Today's target is a thioredoxin family protein from a Thermoleophilia bacterium, and the binder is a nanobody.

Target sequence: MSHVLVFFHSATCGHSRRMDSVVDHFMRTHRGRLKVAKVELVERSDLAARFNVESGPTLLLLENLQEVARLEGRRTLPDIKEVFEPLLGIEPATASVELAGAC

Starting binder sequence: QVQLQESGGGLVQAGGSLRLSCAASGRTISKYAMGWFRQAPGKEREFVAAVSASGGSTYYADSVKGRFTISRDNAKNTVFLQMNSLKPEDTAVYYCAGSRPNVYSIVERLYDYWGKGTQVTVSS

The two are predicted to dock like this:
């Protein structure tokens, strides 16, 4: 599986700037399981249009170049982890409830 | 309150087609990714298809890819699942689901809104 997290951002948007360090932290936590591409919305409006990204900050997770998850707006590290970690093969919290049965 | 109501299920012969509809009420679905999940007797519920809020991205489970098409009509507040070339293993209760706002995912636990389901039975 090839995973790329695409971070669409705007240099003139404070929300995008504040999310840059959060994205870097997430990347460091998952070194070896994903790559990060940072895309400035005005400079690469072609990519923004291709993925239907109207505003930043926006995070897209691509699996084999296919979008499997998206988060729009400024987000915290816990929010980012909740959405993307299940798709990176990380053991979910559901393993702790196996005595109650499967869902 | 947000309600999702599936329709269009029924009995169909193998090789046949059905079109499922999911009508939403209480809120517009324009900011929500929507998906279809299914559960066969004695099995865990599984992902079938998802469509992003804009409609620009779709994802299908391998077992249905090429046979099923998800679509949405935000003006009608409705999501569809066109099911072609149906097989007996497609027999299940099909659920419409809506994600958290501004989230698109194929992961079931990120869907907060669920319909009651519609039965699809494919006979050989």

Residues are numbered sequentially along each chain as shown. Every structure and every ranking here is a structure prediction model's opinion of the interface; nothing has been measured in a lab.

### Asn102Arg + Ile106Leu + Arg109His

All three mutations sit in the binder's CDR3. In the starting design, Asn102 pairs backbone to backbone with target Glu72. Ile106 does the same with Val68, and its side chain packs against Val68 and Leu87. Arg109 lies against Pro86.

This variant ranks far lower than the start, which remains the running best. The model no longer settles on a placement for any of the three residues, so there are no new contacts to read. With three changes at once, the blame can't be divided.

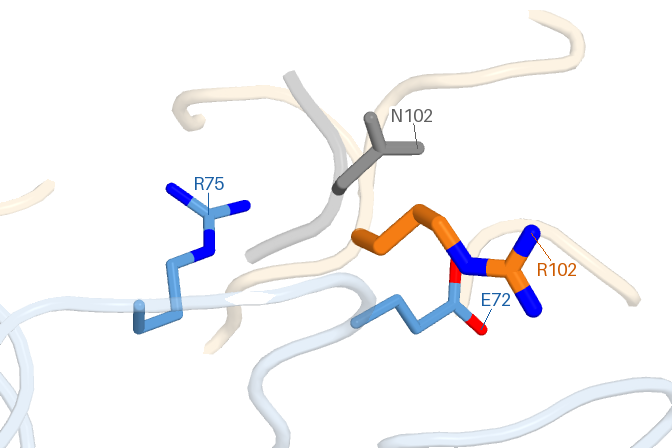
Asn102Arg, laid onto the earlier design's pose, near target Glu72 and Arg75, with the old side chain in gray, the new one in orange and the target in blue. Here and below, any dashes link polar atoms that lie close in one sampled model; only those that persist from model to model count as bonds in the text.

### Val103Ile + Tyr104Trp + Val107Glu

We stay in CDR3. Val103 packs on target Leu71. Tyr104 lies across Glu67, Val68, Ala69 and Arg70, and its backbone bonds to that of Arg70. Val107 packs on Pro86 and Leu87.

The modelled interface comes out about even, and the start is still the running best. Ile103 now reaches Val83 as well as Leu71, and Trp104 adds a hydrogen bond to Glu67. Glu107, however, keeps only Leu87. Perhaps a charged side chain on a greasy patch offsets gains made elsewhere, but this variant alone can't show that.

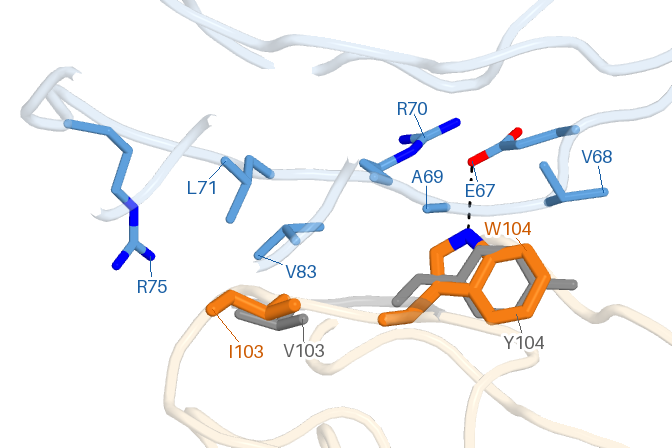
Val103Ile and Tyr104Trp beside target residues including Glu67, Arg70, Leu71 and Val83.

### Val103Met

Here is position 103 by itself, again starting from a valine that packs on target Leu71.

This mutation is predicted to stabilize the complex, and it becomes the running best. Met103 packs on both Leu71 and Val83, while the backbone of neighboring Asn102 picks up a hydrogen bond to Arg75. The likely reason is reach: methionine is longer than valine and just as comfortable among nonpolar side chains.

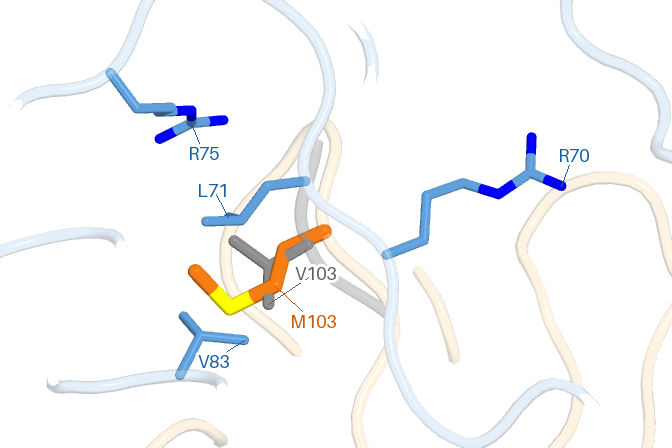
Val103Met beside target Leu71 and Val83, with Arg70 and Arg75 nearby.

### Tyr104Trp

Now position 104 alone, on top of Met103. Tyr104 packs on target Glu67, Val68 and Ala69, and its backbone pairs with Arg70.

The variant ranks higher and takes over as the running best. Trp104 keeps the backbone pairing, packs on Glu67, Val68 and Arg70, and gains a hydrogen bond to Glu67. Nearby in CDR2, Tyr59 shifts its contacts onto Glu67, and Ser57 trades its hydrogen bond with Glu67 for one with Asn52. Tryptophan's larger aromatic surface, which can still hydrogen bond, probably accounts for the gain.

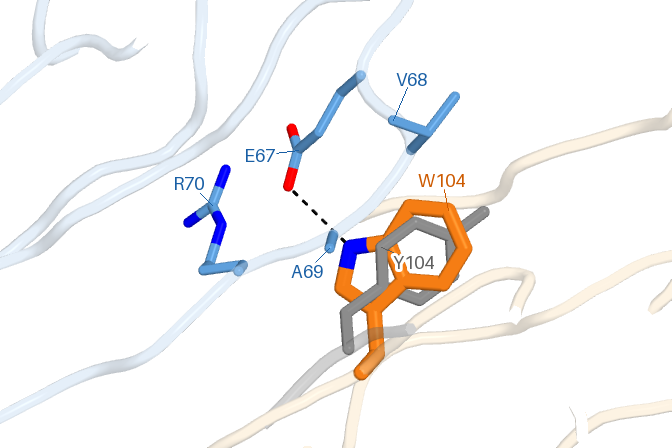
Tyr104Trp against target Glu67, Val68, Ala69 and Arg70.

### Ser52Leu

We move to CDR2, where Ser52 makes no steady contact with the target.

The outcome is essentially level, so the running best stays put. Leu52 does pack on target Arg70, and Trp104 now touches Ala69. A nonpolar side chain can lie along the carbon chain of an arginine, but it offers nothing to the charge, which may be why the new contact brings no clear benefit.

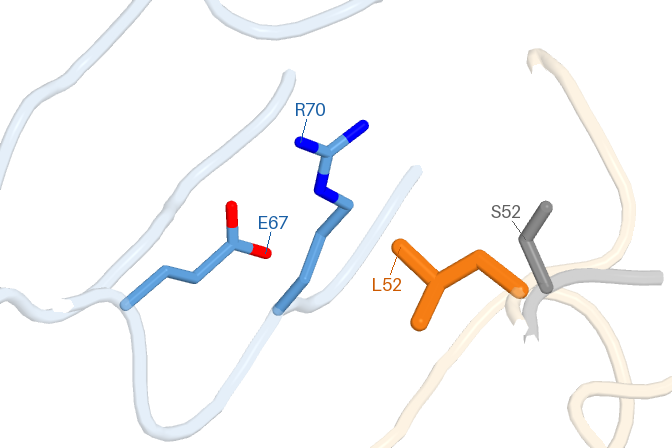
Ser52Leu near target Arg70 and Glu67.

### Ser57Phe

Also in CDR2, Ser57 holds a hydrogen bond to target Asn52.

This mutation is predicted to destabilize the complex severely, and it is not carried forward. Phe57 only grazes Asn52 and Arg70, and the hydrogen bond is gone. A bulky, nonpolar ring is probably a poor replacement for a small polar side chain facing a polar asparagine.

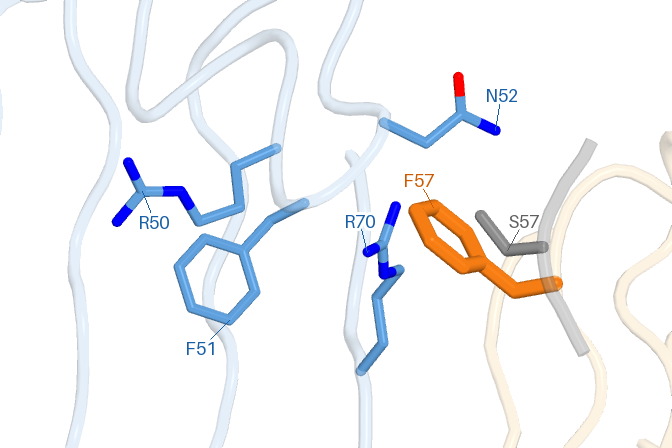
Ser57Phe beside target Asn52 and Arg70, with Arg50 and Phe51 also drawn.

### Ser57Asn + Tyr59Ser + Pro101Phe

This variant spans both loops. In CDR2, Ser57 bonds to target Asn52, and Tyr59 both packs on and hydrogen bonds to Glu67. In CDR3, Pro101 sits at the edge of Arg75 with only slight contact.

The modelled interface deteriorates badly, and the running best holds. None of the three new residues has a placement the model trusts. Tyr59Ser does remove an aromatic ring that was in use, but the variant doesn't separate that loss from the other two changes.

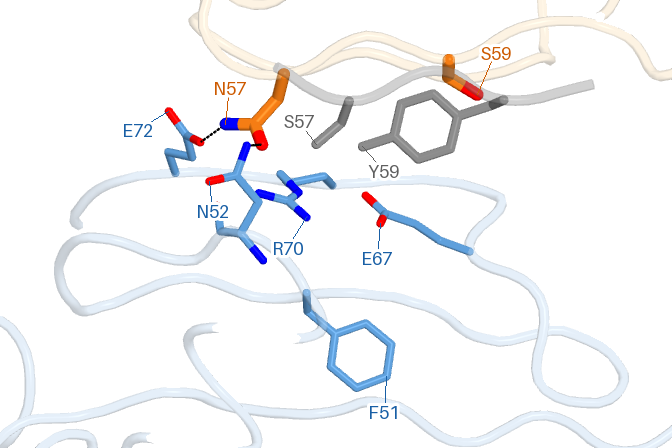
Ser57Asn and Tyr59Ser near target Asn52, Glu67 and Arg70, with Phe51 and Glu72 also drawn.

### Ser52Leu + Ala53Trp + Asn102Gly

Ser52 and Ala53, both in CDR2, have no steady contact with the target. Asn102, in CDR3, pairs backbone to backbone with Glu72 and also makes a backbone hydrogen bond to Arg75.

The combination is expected to help, and it becomes the running best. Leu52 packs on Arg70. Trp53 packs on Arg70 and Glu72 and hydrogen bonds to Glu72. Gly102 keeps its pairing with Glu72, while the bond to Arg75 passes to the backbone of Pro101. Trp104 gives up its hydrogen bond to Glu67 but still packs there. Ser52Leu was neutral alone, so the gain may owe more to Trp53, to Gly102, or to the mutations acting together; no variant isolates which.

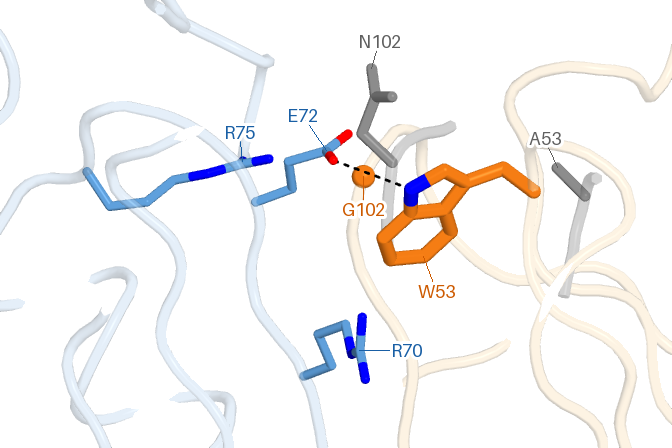
Ala53Trp and Asn102Gly near target Arg70, Glu72 and Arg75.

### Trp104Ser

Back to position 104, where the tryptophan packs on target Glu67, Val68 and Ala69 and pairs through its backbone with Arg70.

This variant ranks far lower, and the running best is unchanged. Ser104 keeps the backbone pairing but loses all the side-chain packing. Tyr59 picks up a contact with Val68, which evidently doesn't compensate. Serine is simply too small to replace the aromatic surface, so the side chain seems to matter here as well as the backbone.

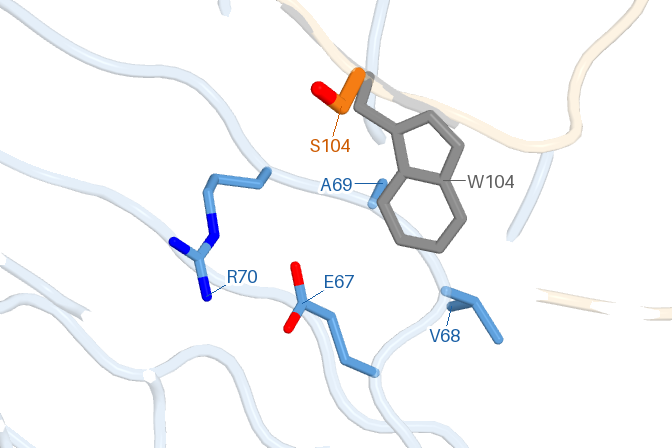
Trp104Ser against target Glu67, Val68, Ala69 and Arg70.

### Arg100His + Trp104Leu + Leu110Gln

Three CDR3 positions change together. Arg100 forms a salt bridge with target Glu82, Trp104 packs as before, and Leu110 packs on Glu82 and Val83.

The complex is predicted to be strongly destabilized, and nothing is carried forward. The model finds no dependable position for the new residues. The variant weakens a charge partner, an aromatic surface and a nonpolar contact all at once, so the share of each stays unknown.

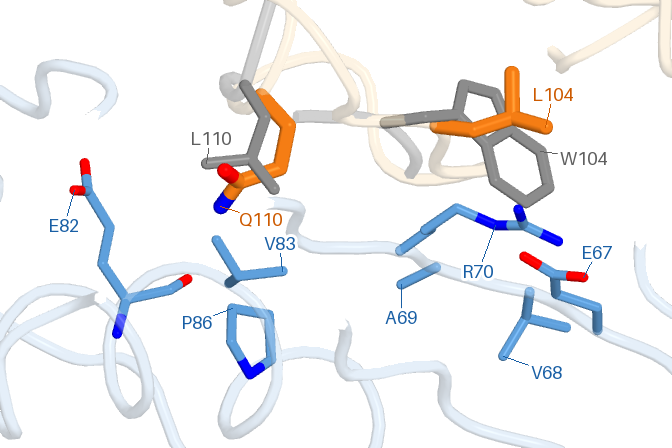
Trp104Leu and Leu110Gln, laid onto the earlier design's pose, near target residues including Glu67, Val68, Glu82 and Val83.

### Gly56Ala

Gly56, in CDR2, makes only a glancing contact with target Asn52.

The ranking hardly moves, and the running best stays. Ala56 has the same faint contact, as might be expected when a single methyl group is added at the margin.

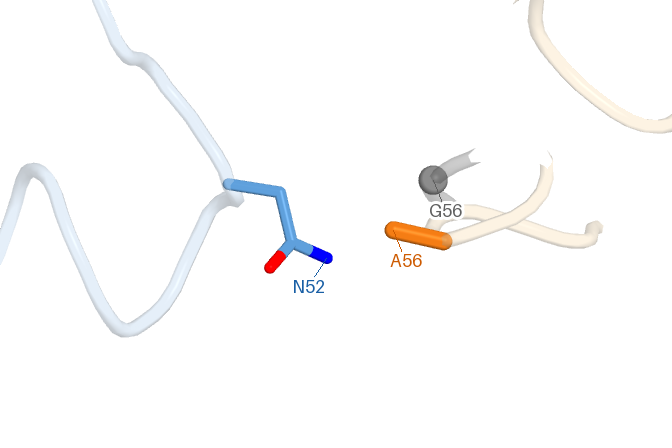
Gly56Ala near target Asn52.

### Tyr59Lys

Tyr59, in CDR2, packs on target Glu67 and hydrogen bonds to it.

The predicted effect is close to nil, so the running best is kept. Lys59 forms a salt bridge with Glu67, but its positive charge also lies close to Arg70, and Ser57 loses its hydrogen bond to Asn52. Attraction to one neighbor and repulsion from the other may roughly cancel.

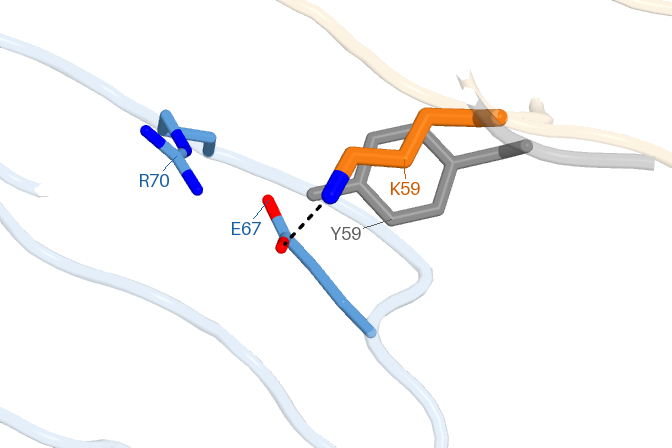
Tyr59Lys between target Glu67 and Arg70.

### Gly56Arg + Ser57Arg + Pro101Leu

In CDR2, Gly56 grazes target Asn52 and Ser57 hydrogen bonds to it. In CDR3, the backbone of Pro101 bonds to Arg75.

This variant is expected to hurt, and by a wide margin; the running best stands. No reliable contacts remain for the three replacements. Two added positive charges in a region that includes target Arg70 could be part of the trouble, but Pro101Leu is a suspect too.

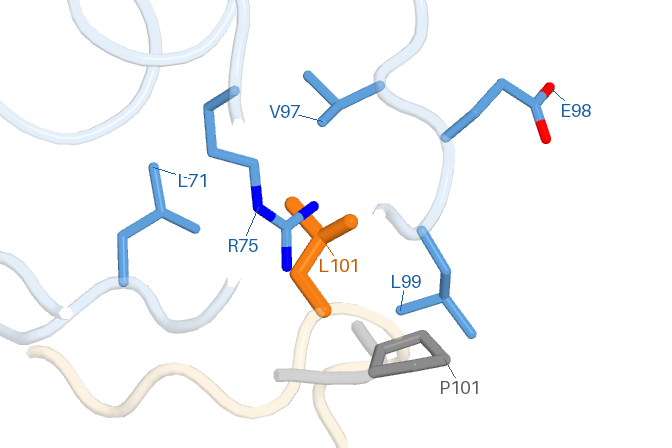
Pro101Leu near target Leu71 and Arg75, with Val97, Glu98 and Leu99 also drawn.

### Gly56Ser + Arg100Asn + Pro101Leu

Gly56 again only grazes target Asn52, Arg100 holds its salt bridge with Glu82, and the Pro101 backbone bonds to Arg75.

The modelled interface falls apart once more, with the running best untouched. The new residues have no trustworthy placement. Asparagine carries no charge to offer Glu82, which is a plausible cost, though Pro101Leu is present here as well.

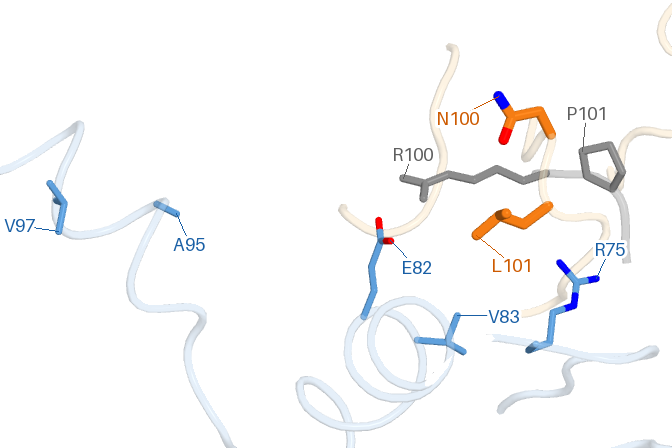
Arg100Asn and Pro101Leu near target Arg75, Glu82 and Val83, with Ala95 and Val97 also drawn.

### Ser105Leu

Ser105, in CDR3, lies lightly against target Val68, Ala69 and Leu87.

This single mutation ranks far lower, and the running best remains. Leu105 has no confident position. Its surroundings are nonpolar, so greasiness is unlikely to be the problem; size is the likelier one.

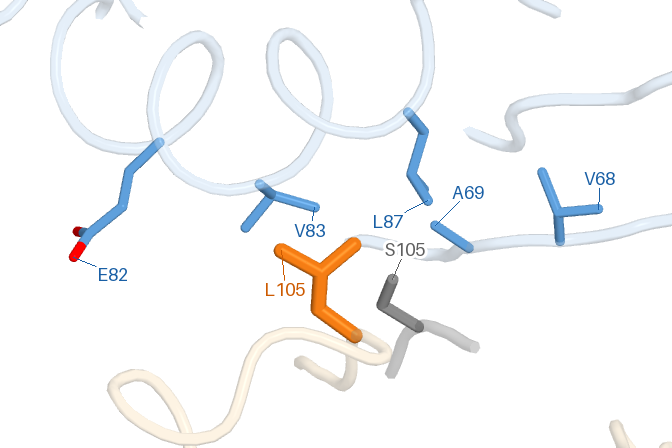
Ser105Leu near target Val68, Ala69 and Leu87, with Glu82 and Val83 also drawn.

### Ser105Arg

The same serine, with the same light contacts, now becomes arginine.

Again the complex is predicted to be heavily destabilized, and the running best doesn't change. Arg105 can't be placed with confidence either. Leucine and arginine differ in charge and polarity but are both much larger than serine, which again points to limited room.

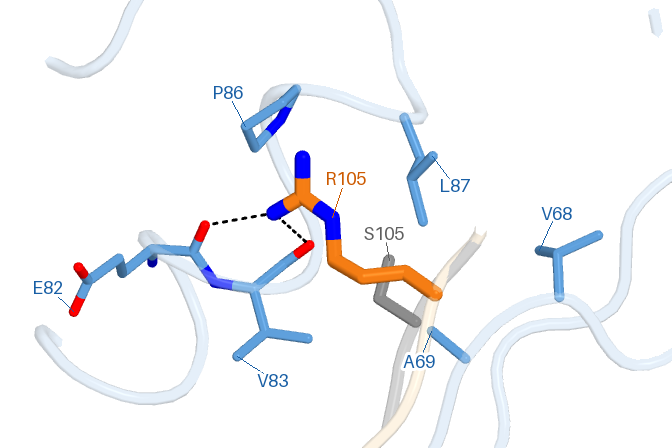
Ser105Arg near target Val68, Ala69 and Leu87, with Glu82, Val83 and Pro86 also drawn.

### Leu110Tyr

Leu110, in CDR3, packs on target Glu82 and Val83.

This variant also ranks far lower, leaving the running best in place. Yet Tyr110 still packs on both residues and adds a hydrogen bond to the backbone of Glu82. The one listed loss is Val107's contact with Pro86. These contacts don't explain so large a drop.

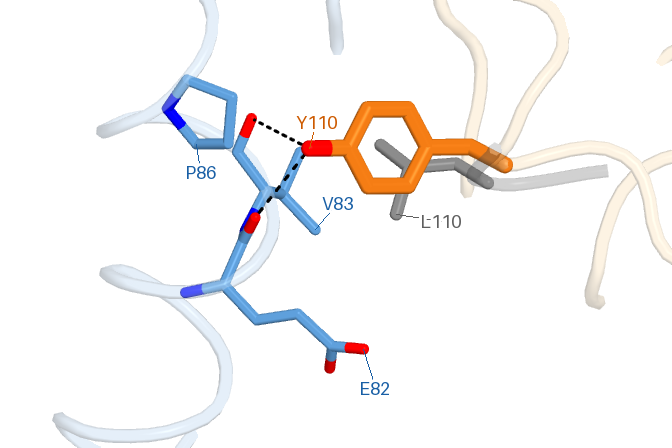
Leu110Tyr near target Glu82, Val83 and Pro86.

### The overall best

The overall best is the variant that brought in Ser52Leu, Ala53Trp and Asn102Gly, on top of Val103Met and Tyr104Trp. It ranks far above the start, although the model is only moderately confident in its interface.

Final binder sequence: QVQLQESGGGLVQAGGSLRLSCAASGRTISKYAMGWFRQAPGKEREFVAAVLWSGGSTYYADSVKGRFTISRDNAKNTVFLQMNSLKPEDTAVYYCAGSRPGMWSIVERLYDYWGKGTQVTVSS

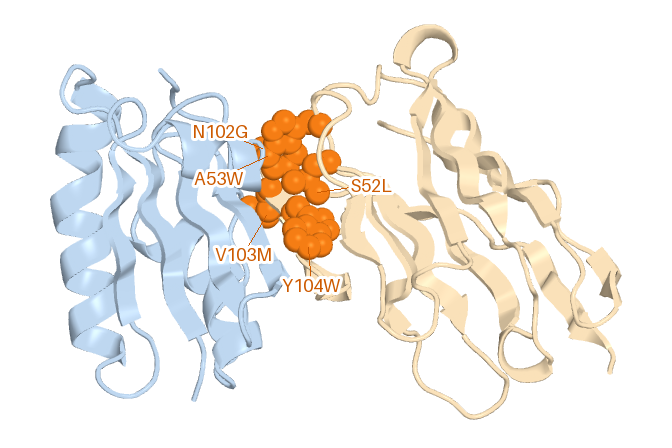
The whole final complex, with the target in pale blue, the binder in pale orange and the side chains that differ from the start as orange spheres.

### What this target wants from a binder

The predictions favor a CDR3 that runs along the target's strand from Gln66 to Glu72, pairing backbone to backbone, with side chains that suit each neighbor. Position 104 wants a large aromatic: tryptophan ranks above tyrosine, and serine fares far worse. Position 103 favors a long, nonpolar methionine that reaches Leu71 and Val83. Position 105 appears to need something small, since both larger replacements fail. Leucine is the safer choice at 110, even though the contacts don't say why tyrosine does so poorly.

In CDR2, position 57 favors a small polar serine near Asn52 over phenylalanine. Position 59 tolerates tyrosine or lysine, both of which engage Glu67. Tryptophan at 53 looks promising over Arg70 and Glu72, but it was only seen alongside Leu52 and Gly102.

Other lessons are more tentative. Arg100 is worth keeping opposite Glu82, and Pro101 beside Arg75, because every variant that changes either one ranks far lower, though always with other mutations present. What the predictions advise against is bulk at 105, loss of the aromatic at 104, and several simultaneous changes to residues already making contact.